A tryptophan on a helix is the landmark of this site, a broad aromatic face that a binder can stack against. It belongs to the target, a helix-turn-helix DNA binding domain protein, and the binder is a nanobody, a single antibody domain that makes contact mainly through three loops, CDR1 to CDR3. In what follows, structures and binding effects alike are inferred by computer, not observed in a laboratory.

The target's sequence: MTDEERRMLDLAGERWNYPGNLEQMIRDEFGISLTRFWQIVNRLLDTREALEYSPQVVNRLRRLRTRRTS

The nanobody we begin with: QVQLQESGGGLVQPGGSLRLSCAASGDTFSIFFLGWYRQSPGKQRELVATIFSGGATDHVYSVKGRFTISRENAKNAWYLQMNSLKPEDTGVYYCHAFSFDFGESWGQGTQVTVSS

Modelled complex:
């Protein structure tokens, strides 16, 4: 797991809904789109390394991934 | 796959309000986030607001406090409430959905024009 991937996982786990402009933060720091960012995070969530690095973030995002909304 | 259809655009005076709607059909249960984008003439398409399946929202700075993204689960519909409209808000507004299953889908857009 790369340092950049660790930073992506950390950002995905923050309470970003209050700072605003999450897409701009991702574009500024990683040079990628919001969609690409979440695609990468999704792959990380299924890895052992990510679970070991940040188990609370990984478990929370896994629950959000499987949550039904309608 | 998901099909998205925007509506609610139109001509409005500065300071006015509009509510855009995005109706979704198909595999709507898998949508992880939905966003509204806009494109002004001669500019690139830009994100305006996002809502995630858990209810968290994010708005770009230029519309914060004026625009509100929301969801009506029973209708498979999402909304962008646009208040205090300015001429710089003029553009084509697009609905965009992302799912870990199908990737992304775009609507065809609805025109919003703010002029006196």
């Amino acid at each position: 797991m790369t340092d950049e991937e660790r930073r992506m996982l950390d950002l995905a786990g923050e309470r970003w809904n209050y700072p605003g402009n999450l897409e701009q933060m991702i574009r500024d720091e990683f040079g990628i789109s919001l969609t690409r960012f979440w695609q990468i995070v999704n792959r990380l969530l299924d890895t052992r390394e990510a679970l070991e690095y940040s188990p609370q973030v990984v478990n929370r995002l896994r629950r959000l991934r499987t949550r039904r909304t309608s | 796959q998901v099909q998205l259809q925007e509506s609610g655009g139109g001509l409005v005076q500065p300071g006015g309000s509009l509510r855009l709607s995005c109706a979704a059909s198909g595999d709507t249960f898998s949508i992880f986030f939905l966003g509204w984008y806009r494109q002004s003439p001669g500019k690139q398409r830009e994100l305006v607001a996002t809502i995630f399946s858990g209810g968290a929202t994010d708005h770009v700075y230029s519309v914060k406090g004026r625009f509100t993204i929301s969801r009506e689960n029973a209708k498979n519909a999402w909304y962008l409430q646009m208040n205090s409209l300015k001429p710089e808000d003029t553009g084509v507004y697009y609905c965009h959905a992302f799912s870990f299953d199908f990737g992304e889908s775009w609507g065809q857009g609805t025109q919003v024009t703010v002029s006196s």

Residues are numbered sequentially along each chain as shown, so the nanobody's numbers may differ from standard antibody schemes.

The landmark is the target's W38. In the starting model, four binder phenylalanines gather on it: F32 and F33 from CDR1, F52 from CDR2 and F98 from CDR3. F100, also in CDR3, joins them and reaches the target's N42 and R65. To one side, the binder's D58 hydrogen-bonds to the backbone of the target's N21 and L22. Each variant below is compared with the template, meaning the best design so far, and a replacement is carried forward only when the template is updated.

I'm worried that F98L, made together with A56S, might wreck binding. Should I be? Yes, binding is predicted to be far worse, and the template stays as it is. F98 in CDR3 lies against the target's T35, W38 and Q39, while A56 in CDR2 only grazes W16 and N17. Neither new side chain is placed reliably. Leucine has no aromatic ring to offer W38, which may be the larger problem, but the pair can't be separated here.

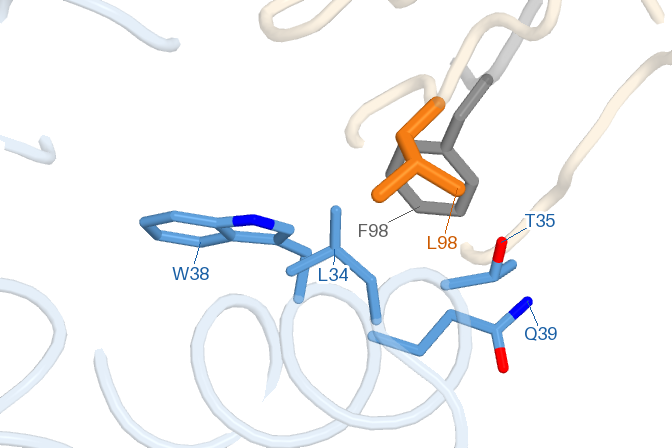
Close-up of F98L, old side chain gray and new one orange, with the target's L34, T35, W38 and Q39 in blue. Throughout, dashed lines are the polar contacts of just the one model drawn; the discussion ignores those that don't recur across predictions.

Imagine a version of this binder that differs from the template only by A56G. How would its affinity for the target compare? It is predicted to be roughly unchanged, so the template stands. A56 has only light contact with the target's W16 and N17, and G56 keeps a faint touch on N17. Elsewhere, the binder's H96 and E104 pick up contacts with T35. Removing one small methyl group from the edge of the site probably costs little.

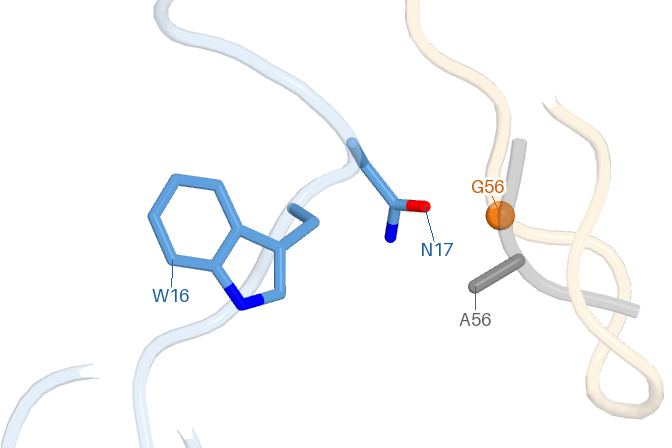
Close-up of A56G beside the target's W16 and N17.

Would F32M plus F52L be a gain or a loss for binding to the target? A loss, by prediction, and the template is kept. F32 in CDR1 sits on the target's W38, and F52 in CDR2 touches both W16 and W38. The model can't settle either new side chain. Both replacements swap an aromatic ring for a flexible aliphatic chain, plausibly a poorer partner for tryptophan, though the result doesn't say which one matters more.

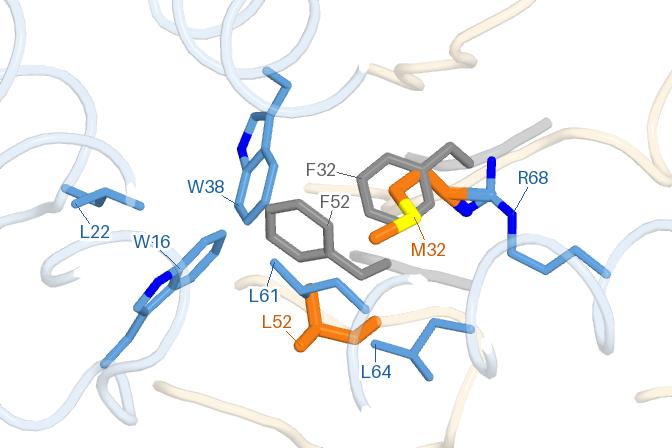
Close-up of F32M and F52L, with the target's W16, L22, W38, L61, L64 and R68.

Might S53K spoil things? It seems not: predicted binding is about the same, and the template doesn't change. S53, in CDR2, has no lasting contact with the target, and K53 merely brushes L64 and T66. The likely reading is that little was at stake here, and that lysine finds no strong partner on a surface already rich in arginine.

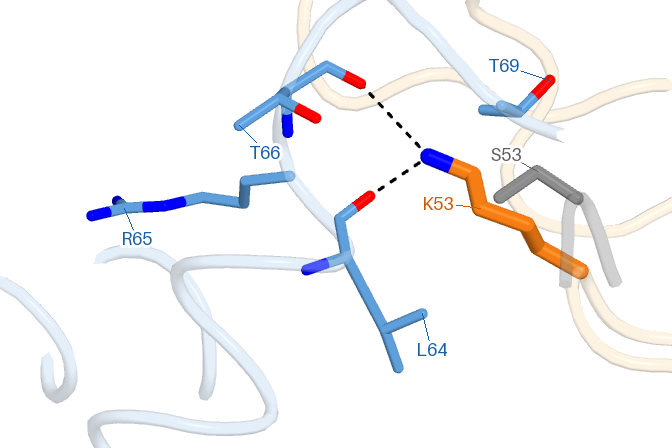
Close-up of S53K, with the target's L64, R65, T66 and T69.

Picture the template with a single replacement, D58Y. Does it hold the target more or less tightly? Less tightly, according to the prediction, so D58 stays. This CDR2 aspartate nestles against the target's G20, N21 and L22, and its side chain hydrogen-bonds to the backbone of N21 and L22. Y58 has no dependable position in the model. A bulky ring in place of a small, charged side chain probably can't keep those bonds.

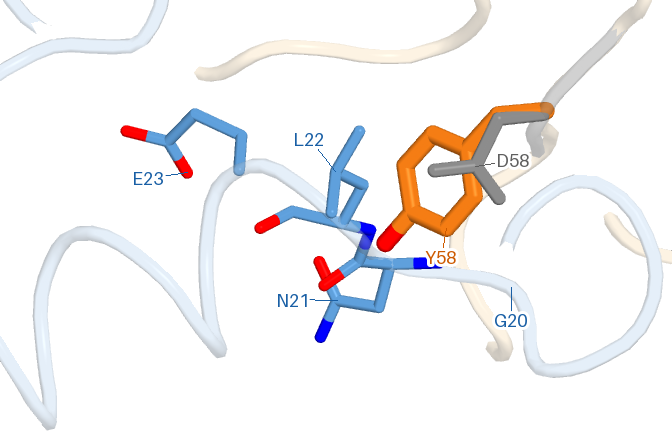
Close-up of D58Y, laid onto the earlier design's pose, with the target's G20, N21, L22 and E23.

Is G54H a gain or a loss for binding? A gain, the model predicts, and H54 joins the template. Glycine has no side chain, and at this CDR2 position it makes only passing contact with the target's R67. H54 instead rests against W16. An aromatic ring next to a tryptophan is a reasonable explanation for the improvement.

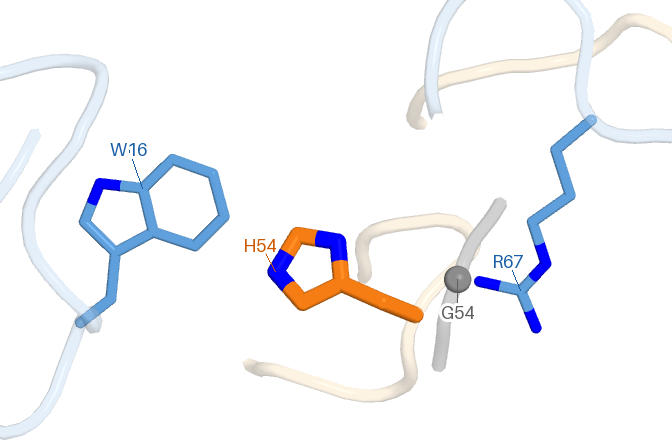
Close-up of G54H, with the target's W16 and R67.

I'm worried about F32L and D58Y arriving together. Should I be? Yes, binding is predicted to worsen, and the template keeps both original residues. In this template F32 touches the target's W16 and W38, while D58 hydrogen-bonds to the backbone of N21, L22 and E23. Neither replacement settles into a trusted position. D58Y alone was already predicted to be harmful in the earlier template, so it may account for much of this; what F32L adds stays unknown.

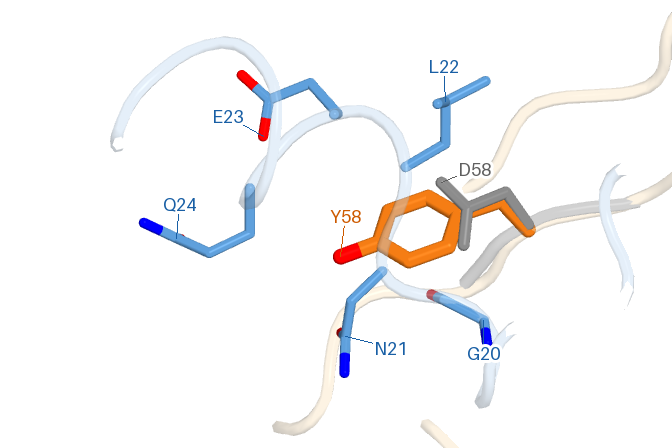
Close-up of D58Y, laid onto the earlier design's pose, with the target's G20, N21, L22, E23 and Q24.

Now imagine a version that differs from the template by F29T and F100Q. How would its affinity compare? Much lower, by prediction, and neither replacement is kept. F29 in CDR1 leans on the target's R68 and S70, and F100 in CDR3 covers W38, N42 and R65. Both new side chains lack a reliable placement. Glutamine is polar where phenylalanine was greasy, a likely handicap against W38, but F29T changes at the same time and could contribute.

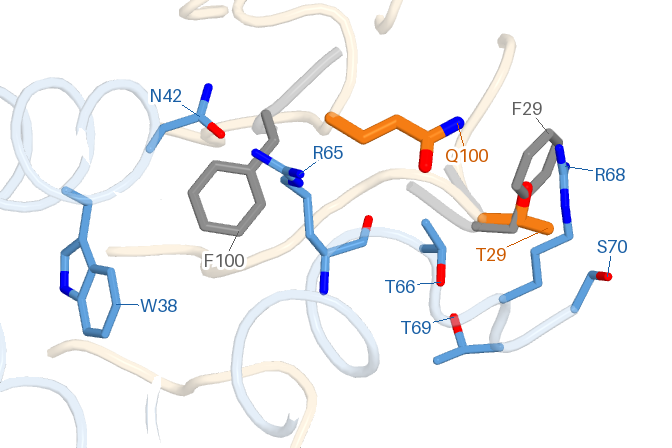
Close-up of F100Q and F29T, laid onto the earlier design's pose, with the target's W38, N42, R65, T66, R68, T69 and S70.

Would F29S with F52Y be a gain or a loss? A gain, as predicted, and both replacements enter the template. S29 still touches the target's R68 and adds a backbone-to-backbone hydrogen bond with T69. Y52 stays on W38 but gives up F52's contacts with W16 and L22. Nearby, the binder's S30 now meets R68, and D101 forms a salt bridge with it. The new polar and charged contacts around R68 may explain the gain, which belongs to the pair until they are tested apart.

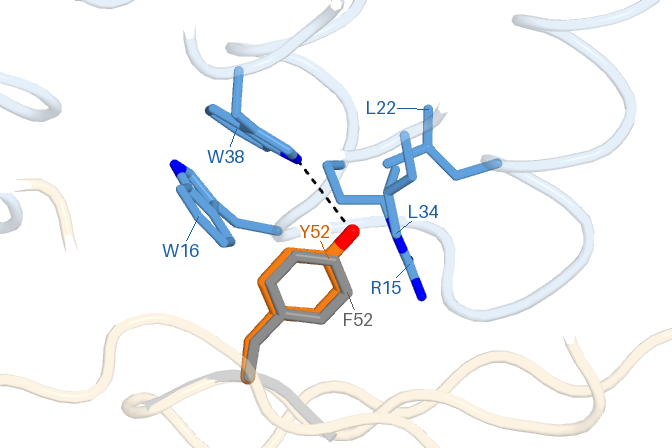
Close-up of F52Y, with the target's R15, W16, L22, L34 and W38.

Could F100A, on its own, wreck binding? Yes, the prediction is a large loss, and F100 remains. The ring of F100 spans the target's W38, N42 and R65, and the model finds no convincing place for A100. Alanine is probably just too small to fill that space. With no second replacement involved, this loss can be put down to position 100.

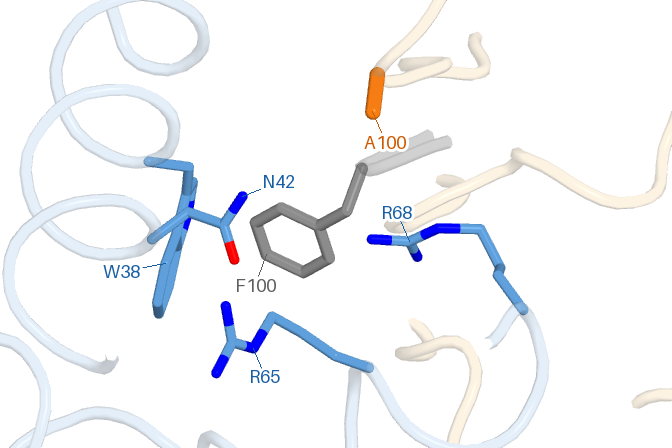
Close-up of F100A, with the target's W38, N42, R65 and R68.

Take the template and change only Y52V. Is the affinity higher, lower or similar? Lower, by prediction, so Y52 stays. V52 leaves the target's W38 for W16 and P19, and the whole binder shifts. H54 gains L64 and E104 gains a hydrogen bond to T35, but D58 loses its contact with G20 and its hydrogen bond to the backbone of N21. Valine has no ring to hold W38, which may be why the binder slides.

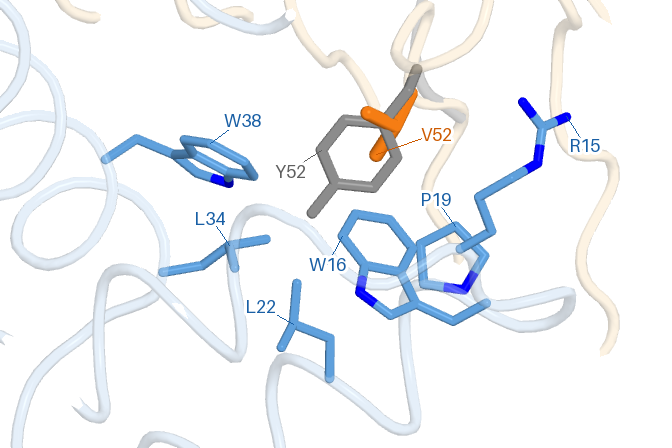
Close-up of Y52V, with the target's R15, W16, P19, L22, L34 and W38.

Is F98S a gain or a loss? A large loss, the model predicts, and the template is unchanged. F98 covers the target's T35, W38 and Q39; S98 holds on to none of them. The damage spreads, too: S29 loses its bond with T69, and both S30 and D101 lose R68. A small polar side chain probably can't replace a large greasy one against W38.

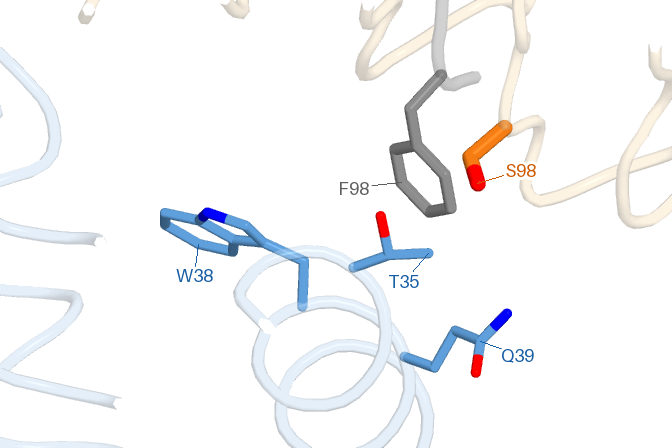
Close-up of F98S, with the target's T35, W38 and Q39.

Should S30Y combined with Y52K worry me? Yes, binding is predicted to be far worse, and both are dropped. S30, in CDR1, sits against the target's R68, and Y52 against W38. Neither new side chain has a credible position. K52 gives up an aromatic ring and adds positive charge near an arginine-rich surface, a plausible liability, but S30Y's share can't be told apart.

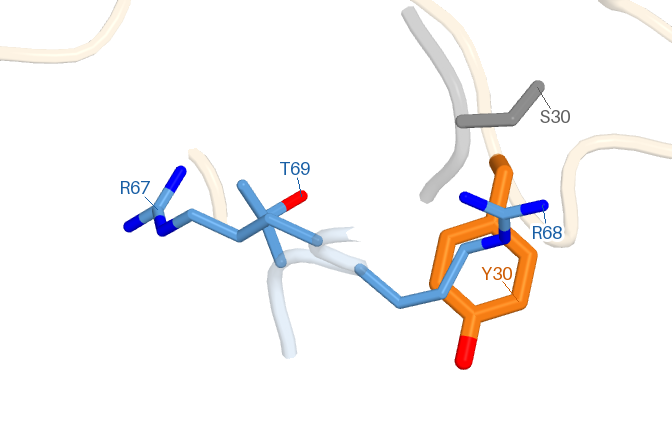
Close-up of S30Y, laid onto the earlier design's pose, with the target's R67, R68 and T69.

Suppose the only difference from the template is F33I. How does the affinity compare? It is predicted to be about the same, so F33 stays. This CDR1 residue touches the target's L34 and W38; I33 keeps W38 but lets go of L34. Meanwhile, the neighboring F32 gains a contact with L64. Isoleucine is still greasy and fairly bulky, which may be enough here.

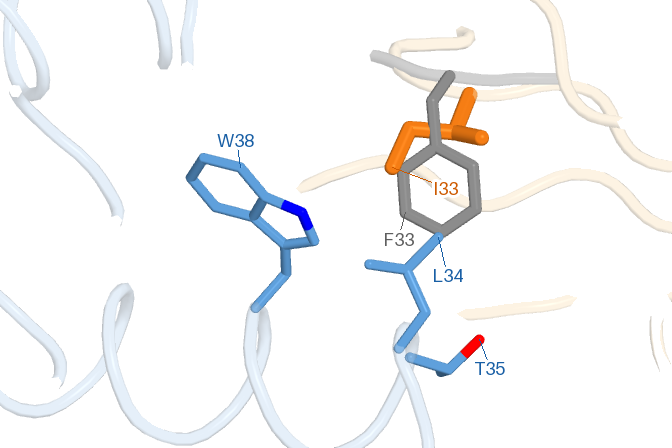
Close-up of F33I, with the target's L34, T35 and W38.

At the same position, would F33W be a gain or a loss? A gain, by prediction, and W33 joins the template. It keeps both of F33's partners, L34 and W38, and adds T35, while H54 picks up N17. The larger aromatic surface probably covers more of the helix.

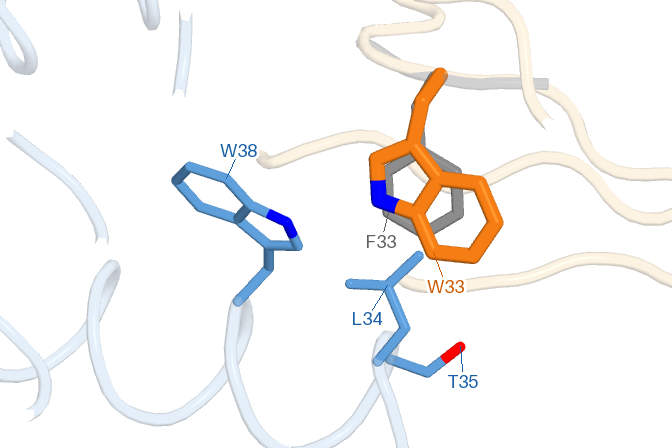
Close-up of F33W, with the target's L34, T35 and W38.

I'm worried that F100H might wreck binding, even though histidine is aromatic. Should I be? Yes, the predicted loss is large, and F100 is kept. Besides touching the target's W38, N42 and R65, F100 makes a hydrogen bond to N42 through its own backbone. H100 can't be placed with confidence. Histidine is smaller and more polar than phenylalanine, so a ring alone seems not to be enough.

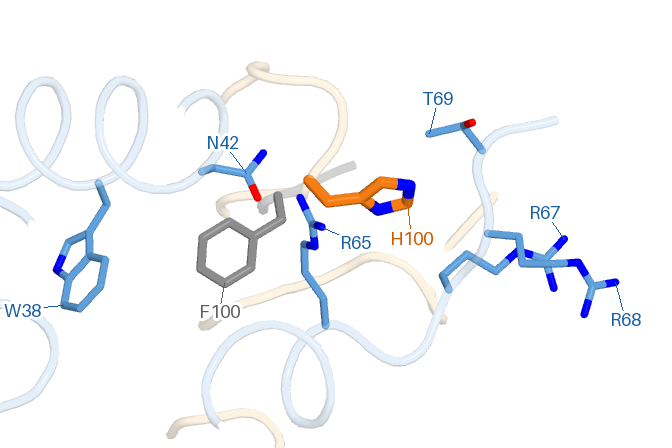
Close-up of F100H, with the target's W38, N42, R65, R67, R68 and T69.

Finally, imagine the template with just T50P. How would its affinity compare? Much lower, by prediction, and T50 stays. T50, in CDR2, has only a slight contact with the target's L34, so lost contacts don't explain so large a drop. Proline is rigid and may disturb the loop around it, but that is a guess.

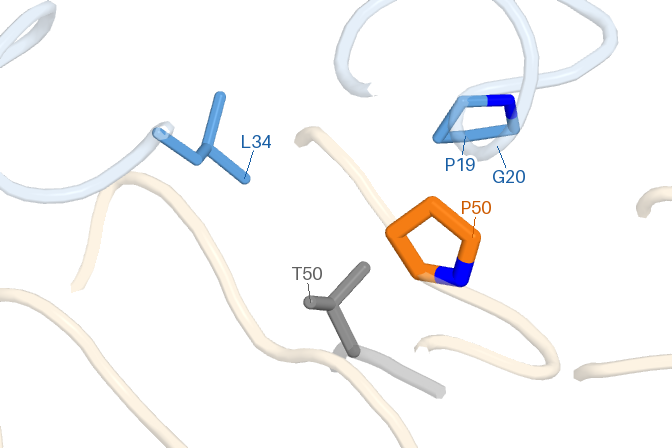
Close-up of T50P, with the target's P19, G20 and L34.

The best design is therefore the template carrying F29S, F33W, F52Y and G54H, predicted to bind far better than the starting nanobody: QVQLQESGGGLVQPGGSLRLSCAASGDTSSIFWLGWYRQSPGKQRELVATIYSHGATDHVYSVKGRFTISRENAKNAWYLQMNSLKPEDTGVYYCHAFSFDFGESWGQGTQVTVSS

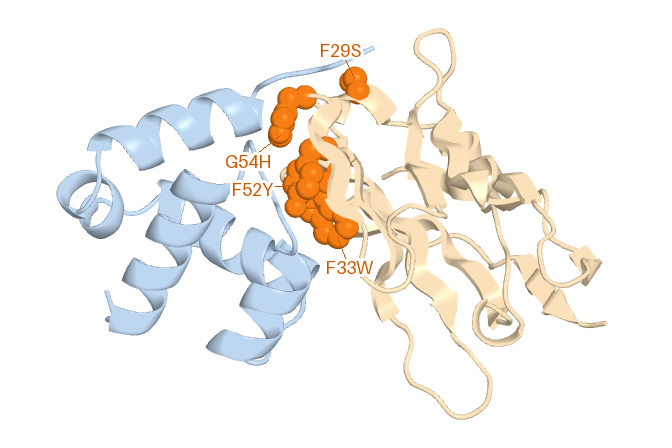
The whole final complex, target pale blue and binder pale orange, with the side chains that differ from the start as orange spheres.

So what does this target want from a binder? Above all, the predictions favor large, greasy aromatics around W38. Positions 98 and 100 are the least forgiving: phenylalanine is preferred at both, and every replacement tried there comes with a large predicted loss, although F98L and F100Q each had company. Position 33 is more relaxed, accepting isoleucine and favoring tryptophan. Position 52 seems to want an aromatic ring, with tyrosine doing well alongside F29S and valine falling short by itself. F32 is best left alone, though its replacements were never tested singly.

Beside that cluster, the predictions favor keeping aspartate at 58, where it bonds to the backbone of N21 and L22, and placing histidine at 54 against W16 and N17. Around R68, small polar residues at 29 and 30 and the acidic D101 look well suited, though none was tested alone. Positions 53 and 56 matter less, at least for S53K and A56G. What to avoid is shrinking or adding polarity at 98 and 100, swapping D58 for a bulky ring, and putting proline at 50, even though T50 itself hardly meets the target.